# Refining an antibody against a Paenibacillus DUF3888 protein

The antibody Fv studied here covers a surface made mostly of strands on a DUF3888 domain-containing protein from Paenibacillus, where aliphatic side chains lie among acidic and basic ones. All structures and binding outcomes below come from computation, not measurement.

Target sequence: MHCTATLSPKISDAITGYYGEPRLYGLYDAEILNIDRLFEGSFYFRVKVLVKTFVGAHNPPYGNEIITLSVSALGVSVDHFEHRKG

Starting Fv: VH: QVQLKQSGPGLVQPGGSLSITCTVSGFSSTIPLDHWVRQSPGKGLEWLGVILSRGTTFYNTPFTSRLSINKDNSKSQVFFKMNSLQSNDTAIYYCAREALEGLQWTYYWGQGTLVTVSA VL: DIQMTQSPVILSVSPGERVSFSCRASQSVLIDVHWYQQRTNGSPRLLIKYASILLSGIPSRFSGSGSGTDFTLSINSVESEDIADYYCQQDNITNDTFGAGTKLELK

Structure prediction before any mutation:
Amino acid sequence: MHCTATLSPKISDAITGYYGEPRLYGLYDAEILNIDRLFEGSFYFRVKVLVKTFVGAHNPPYGNEIITLSVSALGVSVDHFEHRKG
Amino acid sequence: QVQLKQSGPGLVQPGGSLSITCTVSGFSSTIPLDHWVRQSPGKGLEWLGVILSRGTTFYNTPFTSRLSINKDNSKSQVFFKMNSLQSNDTAIYYCAREALEGLQWTYYWGQGTLVTVSA
Amino acid sequence: DIQMTQSPVILSVSPGERVSFSCRASQSVLIDVHWYQQRTNGSPRLLIKYASILLSGIPSRFSGSGSGTDFTLSINSVESEDIADYYCQQDNITNDTFGAGTKLELK
Repeated sequence: MHCTATLSPKISDAITGYYGEPRLYGLYDAEILNIDRLFEGSFYFRVKVLVKTFVGAHNPPYGNEIITLSVSALGVSVDHFEHRKG
Repeated sequence: QVQLKQSGPGLVQPGGSLSITCTVSGFSSTIPLDHWVRQSPGKGLEWLGVILSRGTTFYNTPFTSRLSINKDNSKSQVFFKMNSLQSNDTAIYYCAREALEGLQWTYYWGQGTLVTVSA
Repeated sequence: DIQMTQSPVILSVSPGERVSFSCRASQSVLIDVHWYQQRTNGSPRLLIKYASILLSGIPSRFSGSGSGTDFTLSINSVESEDIADYYCQQDNITNDTFGAGTKLELK
């Protein structure tokens, strides 16, 4: 399963929540930093992803958005959002 | 077995620069993260920064202006450089690789490099 | 920044006793706390991830619990090899923070 494609709606919502407006990012440029199963024998994962944001045609201001997600059979939730300037 | 070997100890003059090379062997994961941490009697364990699998770096705020982390994937080496050292930078410096082992992400630590900044 | 406060500074116990190490975060970190052991002259060793997940190869006498701001590491029957410093860490890729540590020593 391609985690970034599955997680895209939640990633977009988190970015919009942080900025107060949408920002652009390349889904294929997203980087999975960590995936951990939280309970043995379960479909329950903690995922950390880096997404690089920009405006217009890849114009500044740039952002590095580190998003921590919980992924389960019941859905995806954003547990933490951290912004670093690009 | 994953092993991290750090280049030897350093004696640095005030205002000088520190360079440490961390060489990783026995590694098979494709998406490692490489952290640097130092340890001193006054401040304990202090995270300095990380270089991600694709080369993006993040540094702890107090070190942003004087810290540089780079790597050479073809040689399995990570390079740590810090400038403008002062006496309070005396510490043991560690490289630590965050990577998948079996089904769990874990940390592999280097042996540490003692760095002394003489007054 | 998130501060991680560990208590007590020193725990002195007899072999076979149960001990608990306390770690408190200055704000909620959900379950994103990890525990390390560091023996004299050794590098840190990861024991527990995400508050309660024991890593492979770590003795079952170690356990962890907590969420939010209050976290506990426990050893249900201390052995001499457990003499070390113990650290909690808030793990955020760009903003890791360690507690000051708790020293475990034998009486």

The prefixes H: and L: mark the antibody's heavy and light chains, each numbered sequentially, and unprefixed residues belong to the target. Each step makes swaps in the incumbent, the best design so far.

## Step 1: L:T94D and L:N95D

In CDR-L3, L:T94 lies against I66 and R84 and hydrogen bonds to E82 and R84, while L:N95 only grazes that charged pair. With both changed to aspartate, predicted binding is greatly reduced. No reliable pose emerges, but the added negative charge may repel E82.

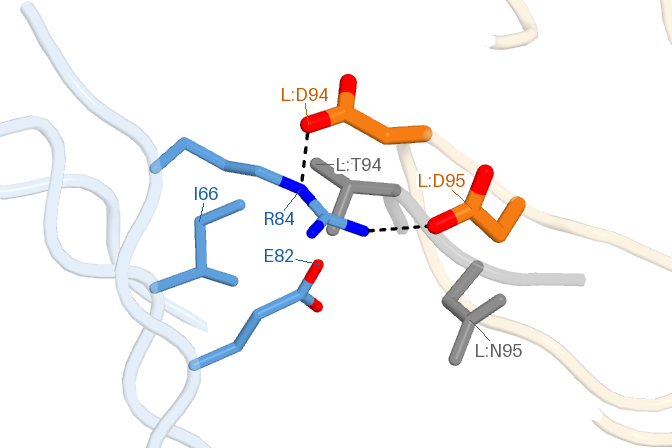
L:T94D and L:N95D near I66, E82 and R84, with old side chains gray, new ones orange and target residues blue. Each close-up shows one of several predicted models, with close polar atoms joined by dashes; only those that persist from model to model count as bonds in the text.

## Step 2: H:Q104R and L:T94S

H:Q104 has no lasting target contact, and serine removes the methyl group from L:T94, beside I66 and R84. The variant is a poorer predicted binder. Its placement is uncertain, and either swap could be responsible.

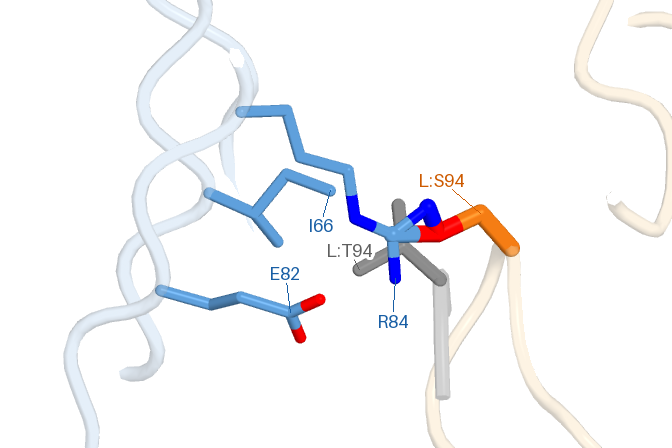
L:T94S beside I66, E82 and R84.

## Step 3: H:R54Y, H:F58W and L:Y50H

H:R54 hydrogen bonds to the D29 backbone and to E31, H:F58 rests on N64, I66 and R84, and L:Y50 bonds to D36 while contacting L38 and R46. This design is expected to be a much weaker binder. Several anchors change at once, and without a dependable pose none can be singled out.

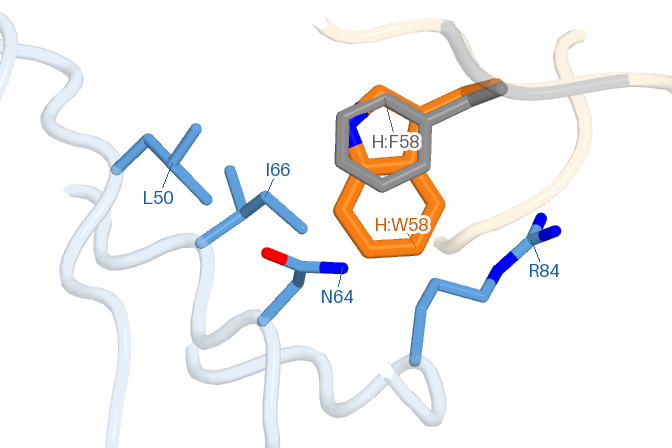
H:F58W laid onto the incumbent's pose, with L50, N64, I66 and R84.

## Step 4: H:L52E, H:S53A and H:R54N

In CDR-H2, H:L52 sits against L33, H:S53 brushes E31, and H:R54 engages D29 and E31. The variant is predicted to bind far more weakly. The model cannot place it reliably, though trading a positive charge for a negative one plausibly suits this acidic edge badly.

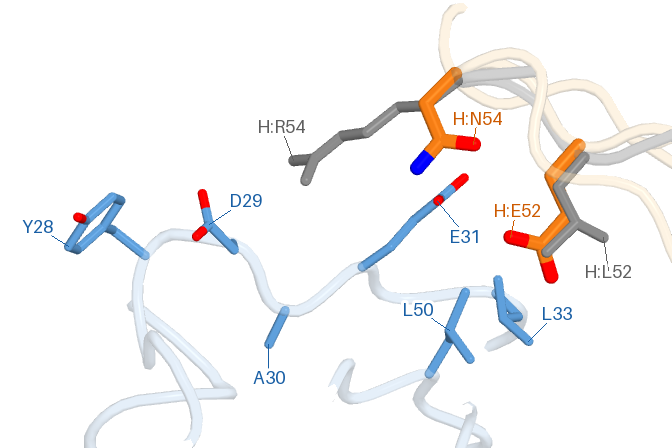
H:R54N and H:L52E laid onto the incumbent's pose, near D29, E31 and L33.

## Step 5: H:L33M, H:F58N and H:Q104M

H:L33 meets the target's own L33, H:F58 covers the patch around I66, and H:Q104 makes no steady contact. Predicted binding is sharply reduced. The pose is unresolved, but a small, polar asparagine probably cannot replace the ring's broad nonpolar face.

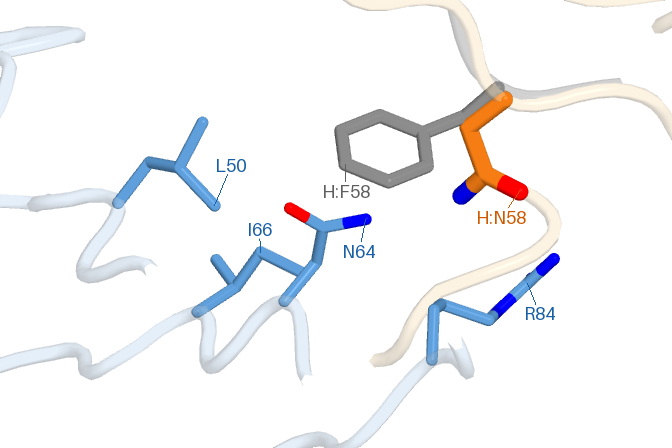
H:F58N laid onto the incumbent's pose, with L50, N64, I66 and R84.

## Step 6: H:S53R, H:Y59A and L:Y50Q

H:S53 and H:Y59 only skim E31 and R84, respectively, whereas L:Y50 nestles among D36, L38 and R46. The result is a far poorer predicted binder, with no trustworthy pose. Losing the tyrosine's packing is one possible cause.

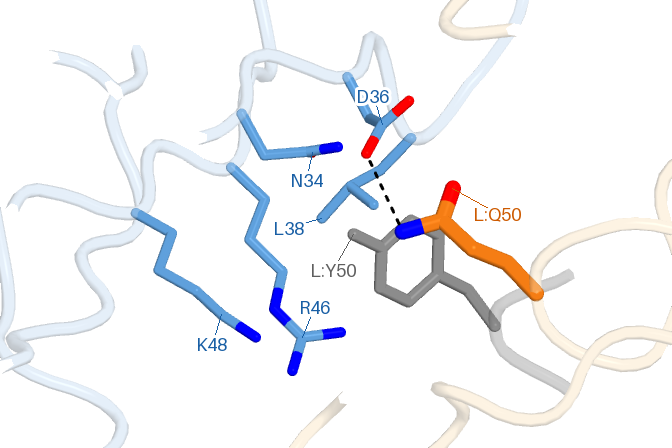
L:Y50Q among D36, L38, R46 and K48.

## Step 7: H:S53W, H:F58L and L:K49Y

H:S53 lies at the edge of E31, H:F58 covers I66, and the framework residue L:K49 forms a salt bridge with D36. Predicted binding is again greatly reduced, so the starting design remains the incumbent. No firm pose is available, but tyrosine cannot keep the charge pairing and leucine offers less surface than phenylalanine.

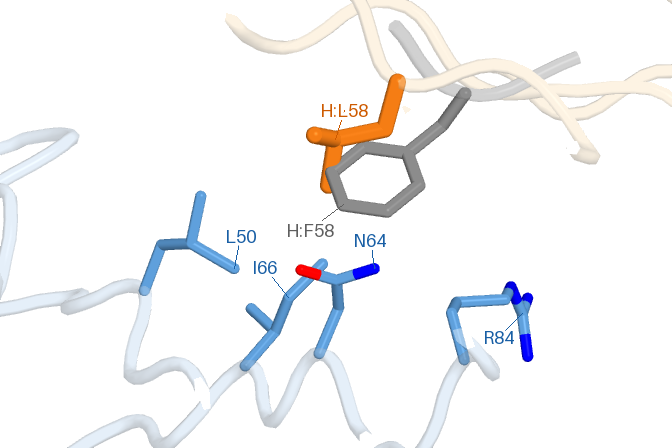
H:F58L facing L50, N64, I66 and R84.

## Step 8: H:L52T, H:W105L and L:T94S

H:L52 contacts L33, H:W105 lies over N34 and D36 and bonds to the I35 backbone, and L:T94 holds E82 and R84. Predicted binding is improved, and all three swaps carry forward in a new incumbent.

H:T52 keeps the L33 contact and adds a hydrogen bond to E31. H:L105 bonds to D36 through its backbone, while H:L103 and H:Q104 now reach the R37 backbone, perhaps because a smaller neighbor lets CDR-H3 settle closer. L:S94 leaves I66 but retains E82 and R84, so serine is tolerated here despite step 2. The bonds from L:Y50 to D36 and from L:N92 to E82 are lost.

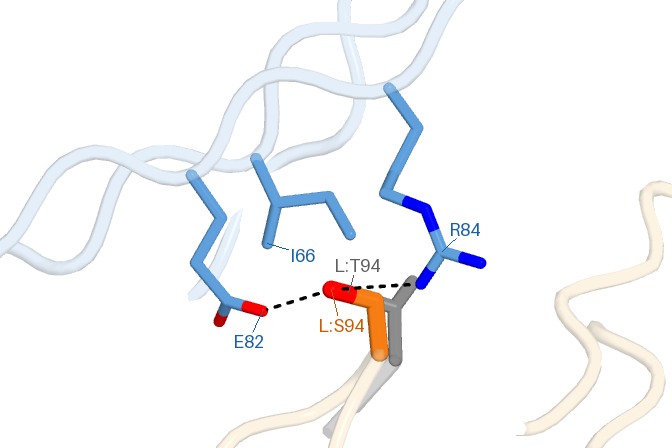
L:T94S with I66, E82 and R84.

## Step 9: H:L33I, H:R54H and H:L103G

H:L33 touches L33, H:R54 now bonds to the A30 backbone and to E31, and H:L103 pairs backbone to backbone with R37. This variant is expected to be a weaker binder. H:I33 keeps its contact, but H:H54 loses A30, H:G103 scarcely reaches R37, and CDR-L3 loosens at H80, E82 and I66. Histidine's shorter reach and mostly neutral charge may contribute.

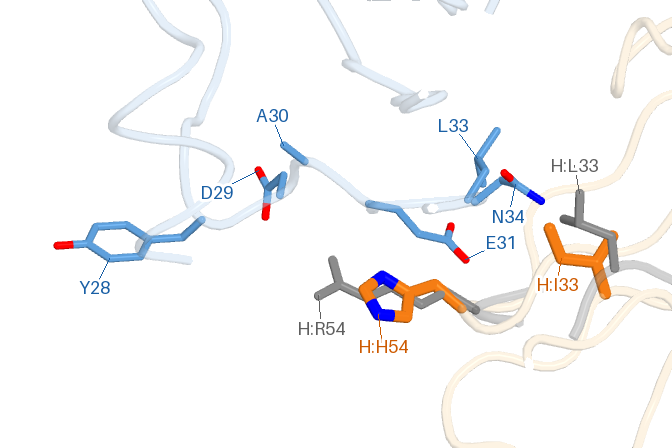
H:R54H and H:L33I near A30, E31 and L33.

## Step 10: H:L100I, L:S52A and L:N92S

H:L100 just brushes I35, L:S52 has no stable contact, and L:N92 bonds to H80 and leans on E82. The design is predicted to bind more tightly and becomes the incumbent, with all three swaps.

H:I100 rests on N34 and I35, suggesting that its branching fits this strand better. L:S92 exchanges H80 for a hydrogen bond to E82, and L:I53 picks up F39. L:A52 stays out of contact. No single swap can take the credit.

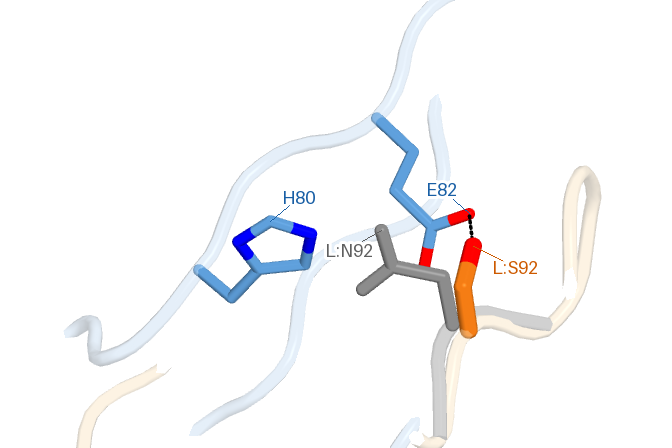
L:N92S beside H80 and E82.

## Step 11: H:T52L and H:F58W

H:T52 bridges E31 and L33, and H:F58 fits among L50, N64, I66 and R84. The pair gives a much poorer predicted binder with no credible pose. Leucine cannot make the hydroxyl's bond, but the starting design accommodated it, so suspicion falls more on a tryptophan too bulky for its site.

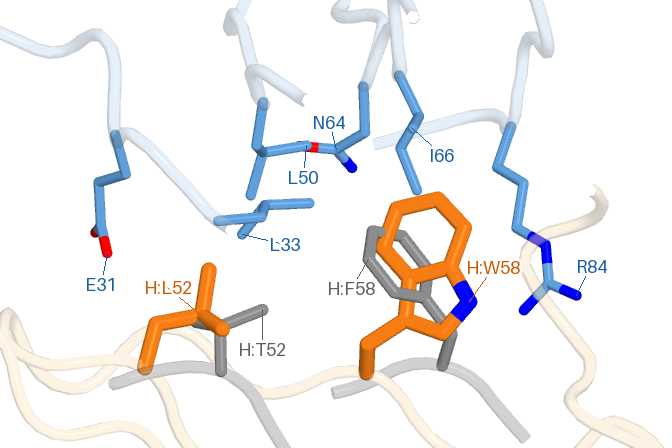
H:F58W and H:T52L with E31, L33, L50, I66 and R84.

## Step 12: H:I31Q, H:L33M and L:S92N

H:I31 lies on I32 and N34, H:L33 on L33, and L:S92 bonds to E82. Predicted binding is heavily reduced. H:Q31 makes only glancing contact, H:M33 still meets L33, and L:N92 returns to H80, while L:I93 loses K48 and E82 and L:I53 loses F39. A polar glutamine probably replaces the isoleucine's packing poorly, though the light chain losses may matter too.

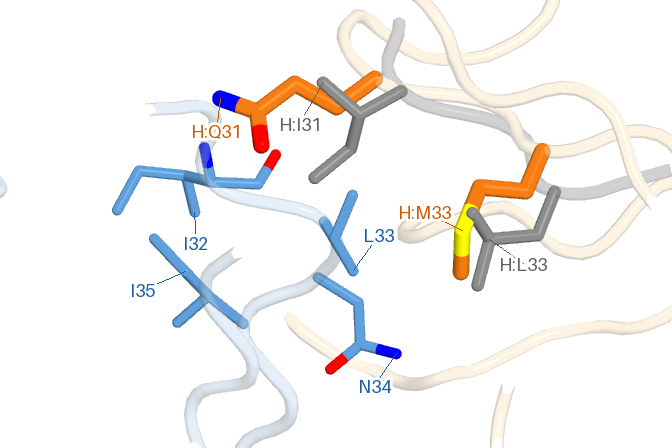
H:I31Q and H:L33M along I32, L33, N34 and I35.

## Step 13: H:L103G and L:I31W

H:L103 touches R37 and bonds to its backbone, while L:I31 by now hardly reaches R46. The variant is a better predicted binder and takes over as incumbent, keeping both swaps.

H:G103 preserves the backbone bond, which needs no side chain. L:W31 spreads over L38 and R46, and an indole suits both a leucine and an arginine's flat, charged tip. Since the glycine also appeared in the weaker design of step 9, tryptophan is the likelier source of the gain.

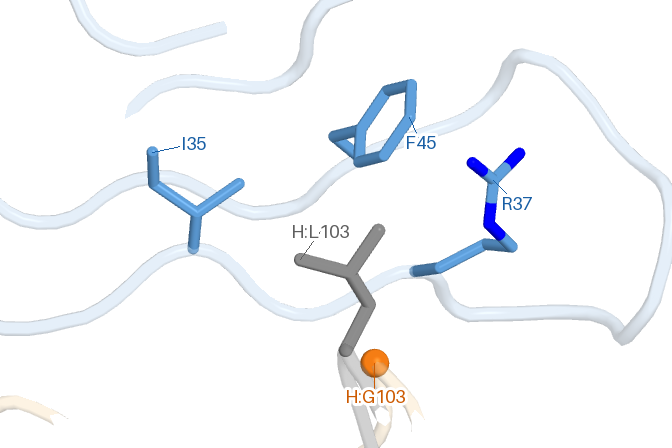
H:L103G near I35, R37 and F45.

## Step 14: H:D34V, L:W31T and L:I53V

H:D34 makes no persistent target contact, L:W31 covers L38 and R46, and L:I53 touches L38 and F39. This design is predicted to bind more weakly. L:T31 only grazes R46 and L:V53 keeps just F39, so the smaller side chains probably leave L38 poorly covered. H:V34 stays off the target, and the salt bridge from H:E98 to K48 disappears.

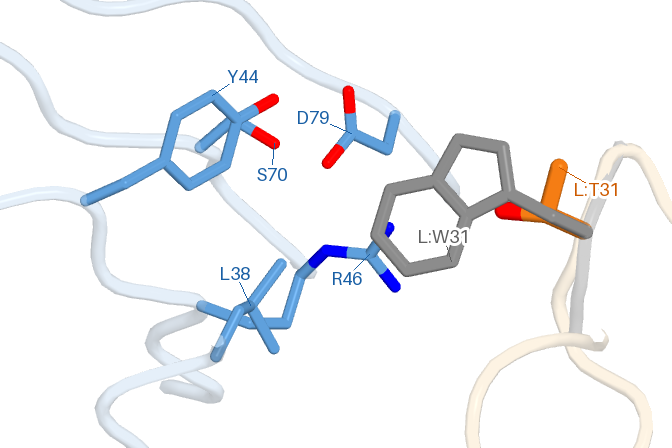
L:W31T near L38, Y44 and R46.

## Step 15: H:T52R, L:I93N and L:S94H

H:T52 engages E31 and L33, L:I93 sits among L33, K48 and I66, and L:S94 bonds to E82 and R84. The variant is expected to be a far weaker binder. No reliable pose confirms a cause, but larger residues may crowd the hydroxyl sites, and asparagine gives up nonpolar packing.

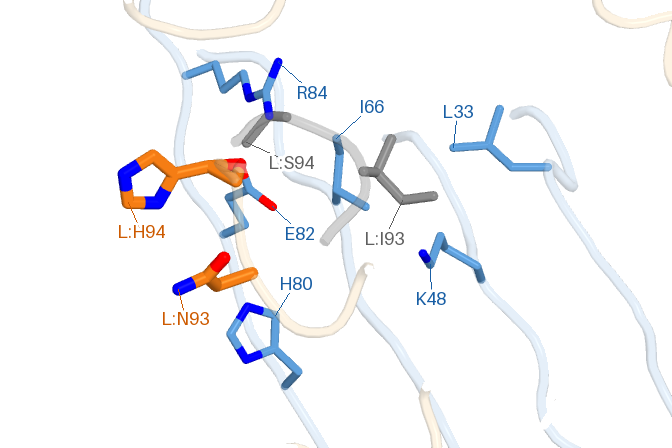
L:S94H and L:I93N with L33, K48, I66, E82 and R84.

## Step 16: H:I100L and H:G102N

H:I100 runs along N34, I35 and D36, and H:G102 has no regular contact. Predicted binding is essentially unchanged, and the incumbent stays. H:L100 makes only faint contact, H:N102 makes no steady one, and H:I31 loses I32. H:L105 gains N34, which may compensate, and the result cautions against crediting step 10 to isoleucine alone.

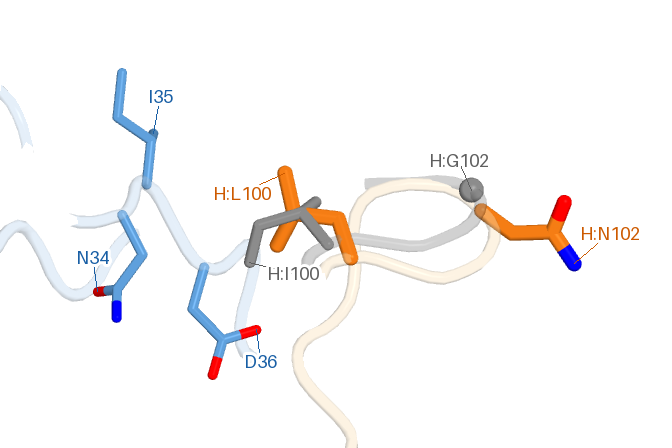
H:I100L and H:G102N near N34, I35 and D36.

## What this target wants

The best design comes from step 13. It carries H:L52T, H:L100I, H:L103G, H:W105L, L:I31W, L:S52A, L:N92S and L:T94S, and is a far better predicted binder than the start, with a confidently modelled interface.

Final Fv: VH: QVQLKQSGPGLVQPGGSLSITCTVSGFSSTIPLDHWVRQSPGKGLEWLGVITSRGTTFYNTPFTSRLSINKDNSKSQVFFKMNSLQSNDTAIYYCAREAIEGGQLTYYWGQGTLVTVSA VL: DIQMTQSPVILSVSPGERVSFSCRASQSVLWDVHWYQQRTNGSPRLLIKYAAILLSGIPSRFSGSGSGTDFTLSINSVESEDIADYYCQQDSISNDTFGAGTKLELK

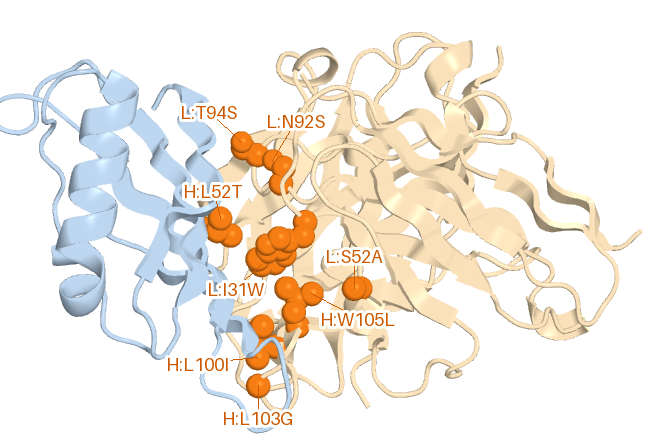
The final complex, with the target pale blue, the binder pale orange and side chains that differ from the start as orange spheres.

The predictions favor nonpolar cover for the target's aliphatic patches: phenylalanine at H:58 over L50 and I66, aliphatic residues at H:31, H:33 and L:93 around L33, and L:W31, L:Y50 and L:I53 around L38. They favor small hydroxyl side chains at H:52 for E31 and at L:92 and L:94 for E82. CDR-H3 grips D36 and R37 largely through backbone bonds, so H:103 and H:105 need no great bulk.

Charges are best kept complementary, with H:R54 near E31, L:K49 against D36, L:D32 against R46, and H:E98 and L:D91 against K48. The predictions argue against adding acids near E31 or E82, crowding the hydroxyl sites, shrinking the cover on L38, and replacing H:F58 or L:Y50. Because swaps were always made in groups, these preferences remain inferences.